Minibinder variants against a Thermomonas S24/S26 peptidase domain

Target, a Peptidase S24/S26A/S26B/S26C domain-containing protein from Thermomonas (possibly one domain of it): METTTANVRIELAQDTLRQFGFLRMRATGSSMLPAIAPGDLLTFRACSADQAQPGQVVLLRRSQGLVAHRLVACEGALLTTRGDALAATDEPAATASLLGVLVGQERGLRNLPAGGRYWLRRQRAARWLIQRFDAAHRLLNRMPVLVRLAA

Binder, the 80-residue starting design: QKEKEKEEDAKAFLEIARDLLELIRKNKRGIDADSLVEKLAKILEEKAKKKGRKVDKKFLDDLRDFFLDILRSAQEAQKQ

Here is the predicted structure of the unmutated complex.
Amino acid sequence: METTTANVRIELAQDTLRQFGFLRMRATGSSMLPAIAPGDLLTFRACSADQAQPGQVVLLRRSQGLVAHRLVACEGALLTTRGDALAATDEPAATASLLGVLVGQERGLRNLPAGGRYWLRRQRAARWLIQRFDAAHRLLNRMPVLVRLAA
Amino acid sequence: QKEKEKEEDAKAFLEIARDLLELIRKNKRGIDADSLVEKLAKILEEKAKKKGRKVDKKFLDDLRDFFLDILRSAQEAQKQ
Repeated sequence: METTTANVRIELAQDTLRQFGFLRMRATGSSMLPAIAPGDLLTFRACSADQAQPGQVVLLRRSQGLVAHRLVACEGALLTTRGDALAATDEPAATASLLGVLVGQERGLRNLPAGGRYWLRRQRAARWLIQRFDAAHRLLNRMPVLVRLAA
Repeated sequence: QKEKEKEEDAKAFLEIARDLLELIRKNKRGIDADSLVEKLAKILEEKAKKKGRKVDKKFLDDLRDFFLDILRSAQEAQKQ
């Protein structure tokens, strides 16, 4: 039962983006560390797949719910995304599953650059460290200072 | 059964929530989002009570919190 609650969340997110052009929701999980930490308040703007560019964080509808990951490529009717902290790209998604693009990010009372200003080089370094050193991955999750520096 | 009851409550929640989003869209004078969410919760609880049951509390609390954020962000979007 994945769940009646998840279906409501997906439908309301789609309705909100369709009707108002923007959606705010809390980040969960750690797949976008260090750029996005759990609890960050994310603001998405509605967009179509041909308006999204590689490097932006996009909101996708997947079978298990909503996912906010980095857009790697858009080829034909398929999007390739990846979580910044993950080594592998996600399964390709249909362009129709794209709901919006990240345009705002808050952590506590602070406004952060949406998805990190210098994300590419710093995120690759962090991902490389995580792959080489499992302890580094745990350290990154426990030390939000490193997450702020990479933002 | 319990599964079917959650589906009914979820459908009712979604229908009412869509009406509230439309109300926010049409009314730019700042409606109190907290009061709208509480009214939605009461409507669901009353519908379940008429059928001799209660709405699952965790289900309602989770969706209430989520929808409150939705309503607040919709109001902020209309200001800009």

The site on the target is a helical face running from T5 to F20, flanked by the loop residues E2, T3 and T4 and by strand residues F22 to M25 and T43. It is largely greasy (V8, L12, F20, F22, L23, M25), with charges at E11 and D15 on one side and R9 and R24 on the other. The binder meets it with helix 1 and helix 3. In the starting design, L14 and A17 of helix 1 and F66 and F67 of helix 3 surrounded the target's L12, while the binder's R18 paired with the target's E11 and D15. Every structure and every verdict on binding here came from computation; nothing was tested at the bench.

Each variant below was compared with the running best at that point.

1. The first variant was K6D, near the start of helix 1. K6 made only a slight contact with the target's T4. Predicted affinity was essentially unchanged, so the starting design stayed the running best. D6 touched T4 just as lightly. T4 carries no charge, which probably explains why swapping a positive side chain for a negative one mattered so little.

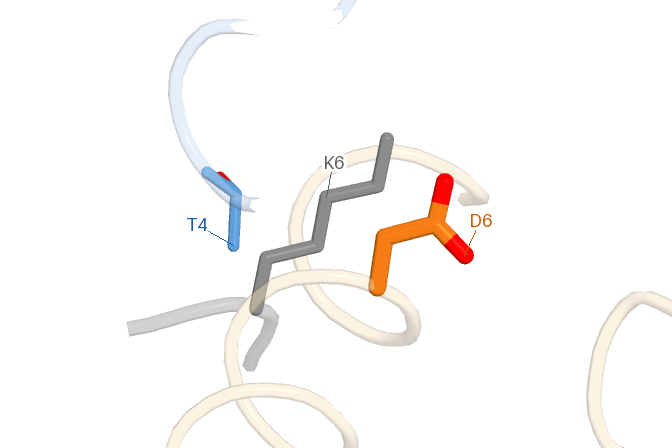
Close-up of K6D with the target's T4; the old side chain is gray, the new one orange and the target's residue blue. These views use one predicted model apiece and draw its polar contacts as dashes; the text goes by what most predictions agree on, which may be fewer bonds.

2. Next came R18K, in the middle of helix 1. R18 formed salt bridges with the target's E11 and D15 and lay against D15. The modelled interface neither improved nor deteriorated, and R18 was kept. K18 made only light contact with E11, L12 and D15, with no salt bridge in the model. Lysine keeps the positive charge near two acidic residues, which may be why the loss cost nothing visible.

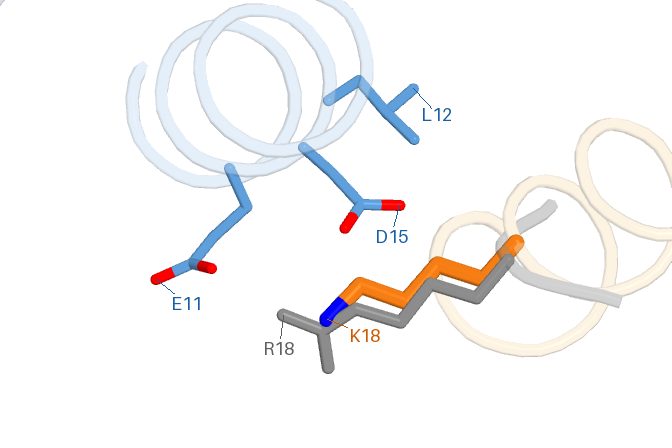
Close-up of R18K with the target's E11, L12 and D15.

3. A17M put a long, flexible side chain on helix 1 where a small one had rested against the target's L12. The variant is predicted to bind much worse, and A17 was kept. The model gave no reliable placement for the binder, so there are no new contacts to read. The likely reason is size: there may be little room for a bigger side chain here.

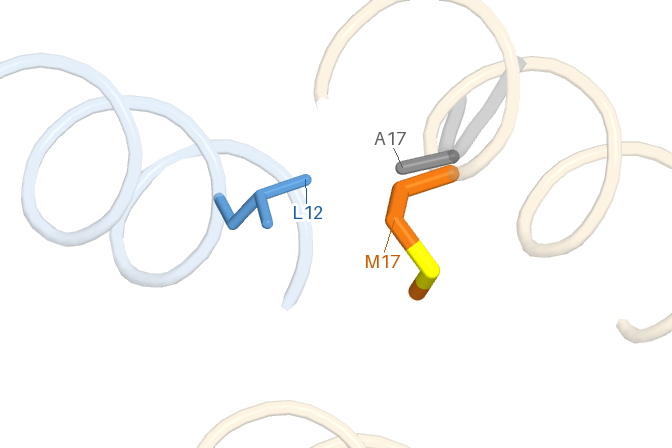
Close-up of A17M with the target's L12.

4. A77S was a small replacement near the end of helix 3, where A77 lightly touched the target's F20 and F22. Predicted affinity held level, and A77 was kept. S77 sat against F22, and elsewhere the binder's D69 gained a salt bridge with the target's R26. Serine is only slightly larger than alanine, so a small effect is unsurprising, though the contacts don't show why the new salt bridge brought no gain.

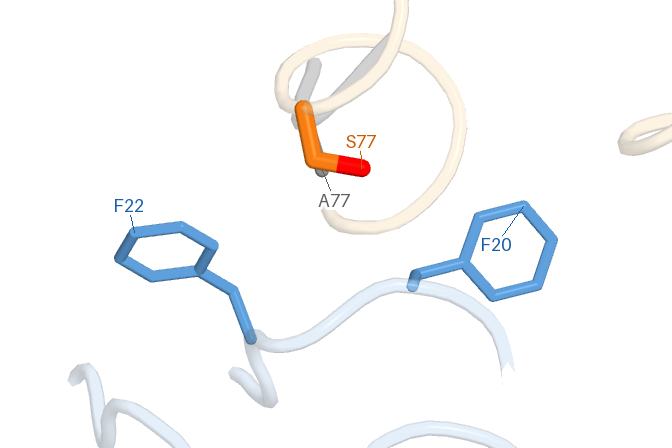
Close-up of A77S with the target's F20 and F22.

5. A17I returned to the helix 1 position facing the target's L12, this time with a branched, greasy side chain. It is expected to reduce affinity by a large margin, so A17 stayed. Again the model offered no dependable pose. Isoleucine is as apolar as L12 itself, so bulk, rather than polarity, is the likelier problem.

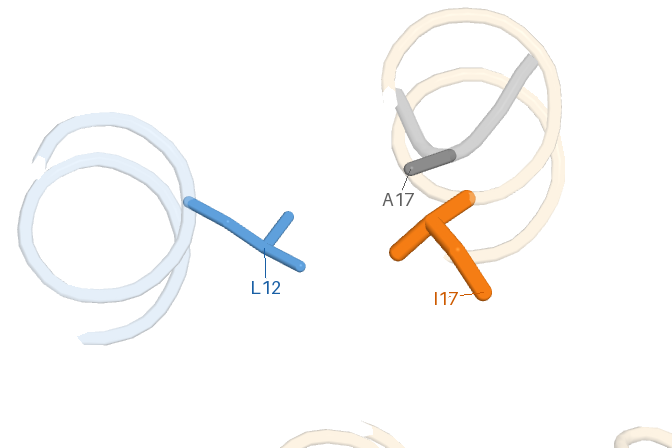
Close-up of A17I with the target's L12.

6. E7Q removed a negative charge from the first part of helix 1, where E7 had grazed the target's T4. The variant is predicted to bind better, and E7Q was carried forward into the new running best. Q7 made only a light contact, now with T3, which does not account for the gain by itself. One possible reason is reduced repulsion, since the target's acidic E2 lies close by.

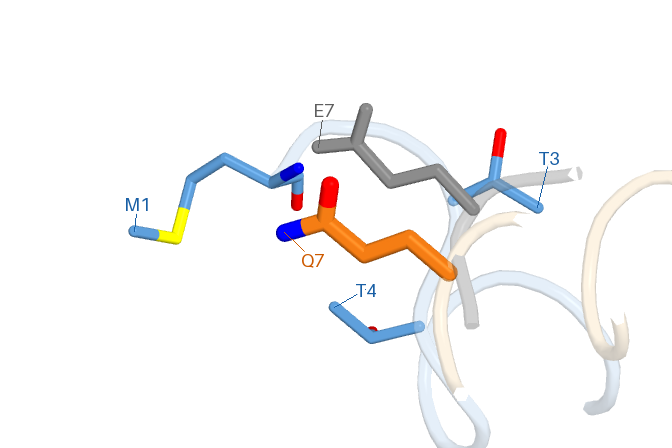
Close-up of E7Q with the target's M1, T3 and T4.

7. S73F replaced a small polar residue on helix 3 with a large aromatic one. S73 had hydrogen-bonded to the backbone of the target's R24 and rested against that residue. The modelled interface improved, and S73F joined E7Q in the running best. F73 gave up the hydrogen bond but covered L23, R24 and T43. The broader apolar contact is the probable reason. Neighbors also shifted: the binder's F66 moved from L12 to M25, while A17 lost its contact with L12.

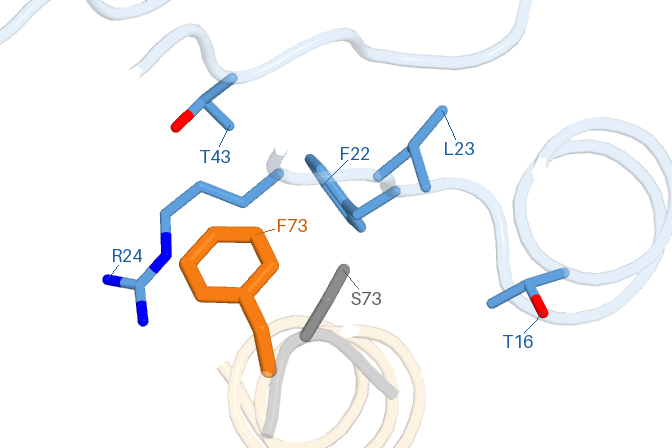
Close-up of S73F with the target's T16, F22, L23, R24 and T43.

8. A77G, on helix 3, took away the methyl group that in the running best lay against the target's F22. Predicted affinity decreased sharply, and A77 was retained. G77 had no lasting contact with the target, and the binder's F73 let go of T43. Losing the small apolar contact probably contributed, and glycine also tends to loosen helices.

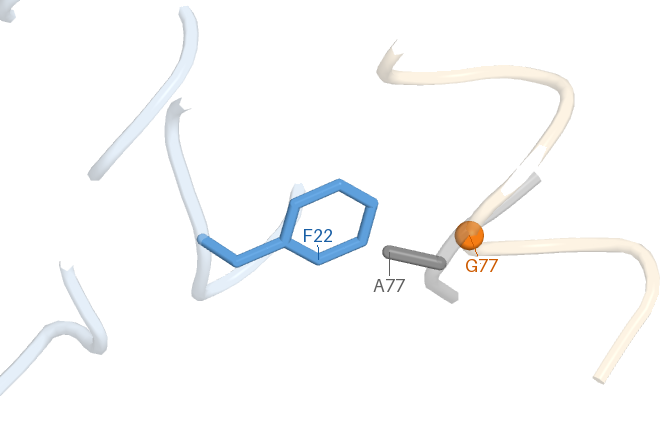
Close-up of A77G with the target's F22.

9. I70S swapped a greasy residue on helix 3 for a small polar one. I70 had been wedged against the target's L12 and L23. The variant is predicted to bind far worse, so I70 remained. S70 made only a glancing contact with T16, and the binder's F66 lost M25. A short polar side chain is a poor replacement for apolar bulk between two leucines, which likely explains the drop.

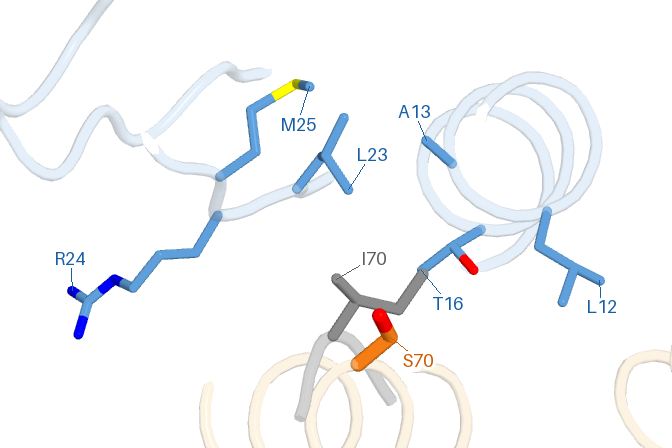
Close-up of I70S with the target's L12, A13, T16, L23, R24 and M25.

10. I24L, toward the end of helix 1, exchanged one greasy side chain for another of the same size. I24 rested on the target's F20. The prediction barely moved, and I24 was kept. L24 touched F20 more lightly, while the binder's Q75 picked up a contact with the same phenylalanine. Similar size and polarity probably explain the near-equal result.

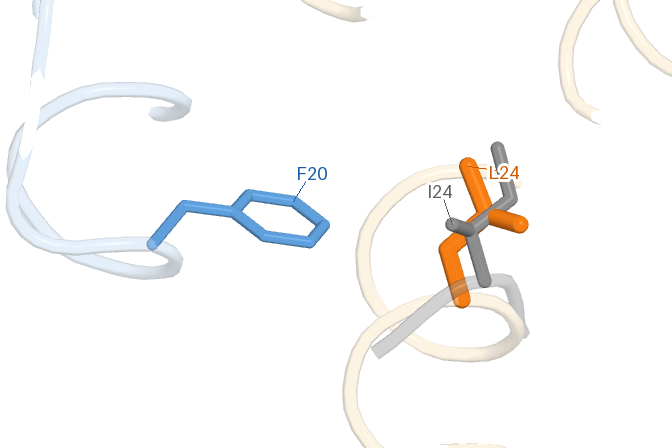
Close-up of I24L with the target's F20.

11. F66H kept an aromatic ring on helix 3 but made it smaller and more polar. F66 had covered the target's R9 and M25. The modelled interface deteriorated badly, and F66 was retained. H66 hydrogen-bonded to the backbone of R9 and lay against R9 and L12, but it no longer reached M25. The new hydrogen bond apparently did not repay the lost apolar contact.

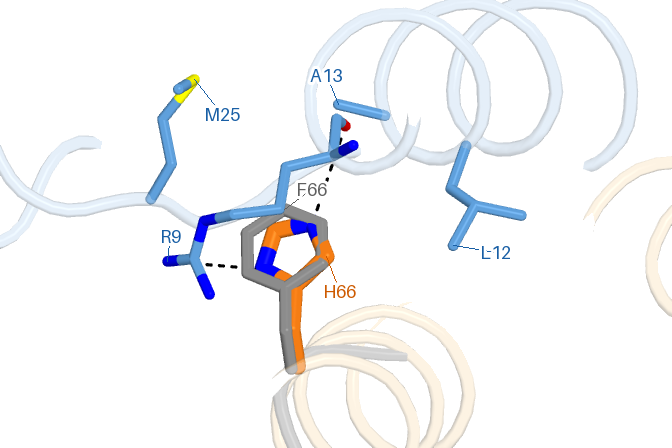
Close-up of F66H with the target's R9, L12, A13 and M25.

12. F73L tested whether a smaller, non-aromatic greasy residue could do the job of F73, which spanned the target's L23, R24 and T43. It is expected to reduce affinity greatly, and F73 was kept. L73 only brushed R24, and the binder's I70 lost its hold on L23. Leucine is apolar too, so the missing size of the aromatic ring is the likely cause.

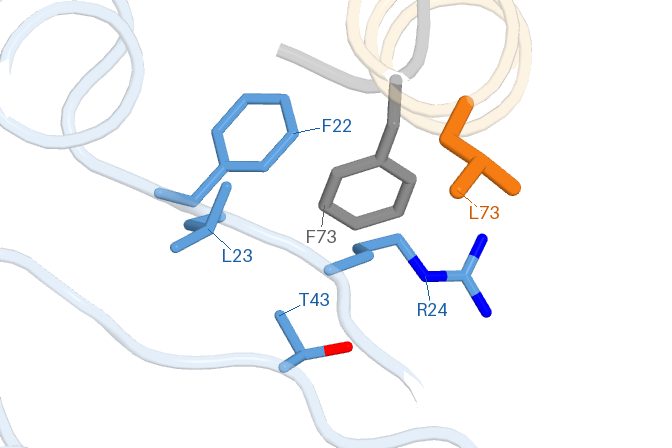
Close-up of F73L with the target's F22, L23, R24 and T43.

13. D62M replaced an acidic residue on helix 3 that lightly touched the target's R9. Predicted affinity decreased, and D62 was kept. M62 lightly touched T5 as well as R9, so contact was not lost. What did go was a negative charge near a positive arginine, which may be the reason.

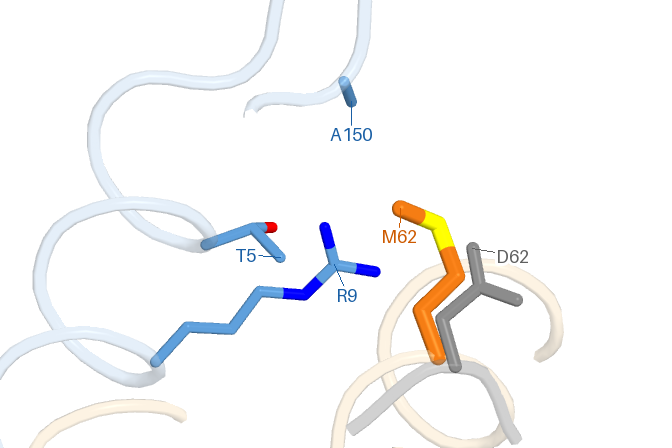
Close-up of D62M with the target's T5, R9 and A150.

14. I24F brought a larger aromatic side chain to the helix 1 position beside the target's F20. The variant is predicted to bind worse, and I24 stayed. F24 still lay against F20, but contacts changed elsewhere: the binder's F13 and I70 lost L12, and L71 lost F20. The extra bulk may have pushed the helices into a less favorable arrangement.

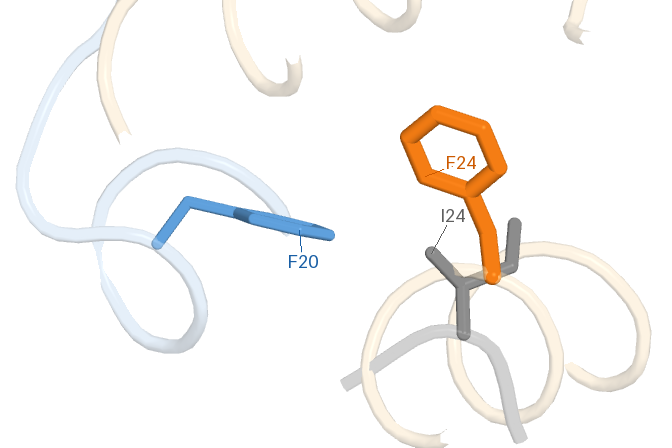
Close-up of I24F with the target's F20.

15. F66S cut the large ring on helix 3 down to a small polar side chain, at the position covering the target's R9 and M25. Predicted affinity fell steeply, so F66 was retained. S66 hydrogen-bonded to R9 and stayed against it, but contact with M25 was gone. As with histidine, a polar contact with R9 did not appear to make up for lost apolar surface.

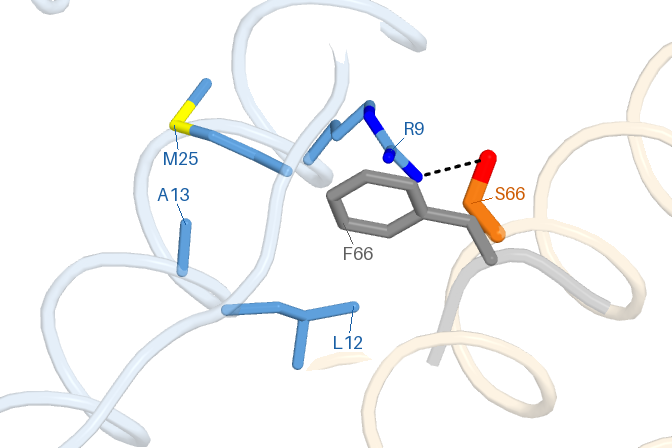
Close-up of F66S with the target's R9, L12, A13 and M25.

16. F66V kept the same position greasy but much smaller, again in place of a ring resting on the target's R9 and M25. The modelled interface deteriorated strongly, and F66 remained. V66 still met R9 but not M25. Since valine is apolar, lack of reach is the likelier fault.

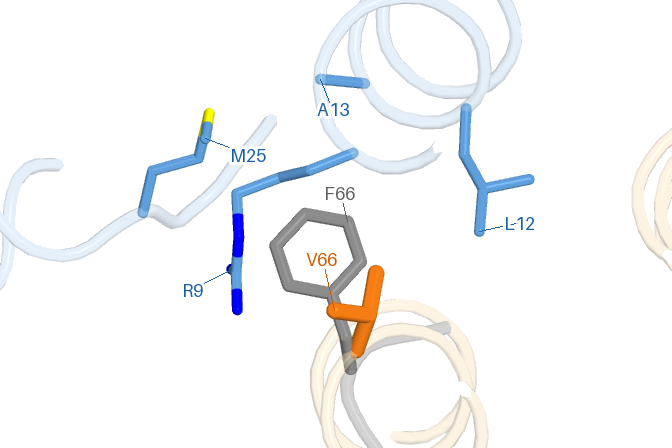
Close-up of F66V with the target's R9, L12, A13 and M25.

The overall best is therefore the starting design carrying E7Q and S73F together, and it is predicted to bind far better than the design it came from: QKEKEKQEDAKAFLEIARDLLELIRKNKRGIDADSLVEKLAKILEEKAKKKGRKVDKKFLDDLRDFFLDILRFAQEAQKQ

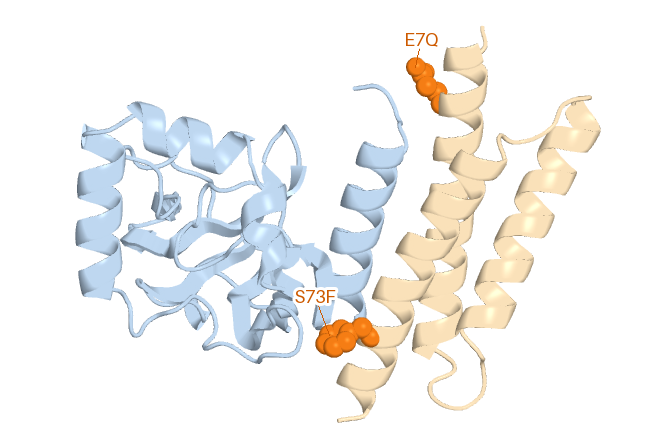
The whole final complex, with the target pale blue, the binder pale orange and the side chains that differ from the start as orange spheres.

What does this target want from a binder? The predictions favor a greasy helix 3. Position 66 should be phenylalanine: histidine, serine and valine all lost M25 and all fared far worse. Position 73 also favors phenylalanine, which spreads over L23, R24 and T43; serine and leucine both did worse in the comparisons made. Position 70 needs apolar bulk between L12 and L23, judging by the one replacement tried, serine.

Small residues matter too. Position 17 on helix 1 favors alanine, since methionine and isoleucine both cost the model its reliable pose. At position 77, alanine and serine looked equivalent in the starting design, while glycine did badly in the later one. Position 24, facing F20, accepts isoleucine or leucine but not the larger phenylalanine.

Charge calls for more caution. A positive residue at 18 suits E11 and D15, and lysine served as well as arginine, but no neutral residue was tried. Keeping D62 near R9 looks sensible, and so does a neutral glutamine at 7, near E2, though each rests on a single comparison. Position 6 seems indifferent to the sign of its charge. Above all, the predictions advise against trading apolar contact for a lone hydrogen bond at 66 or 73, and against adding bulk at 17.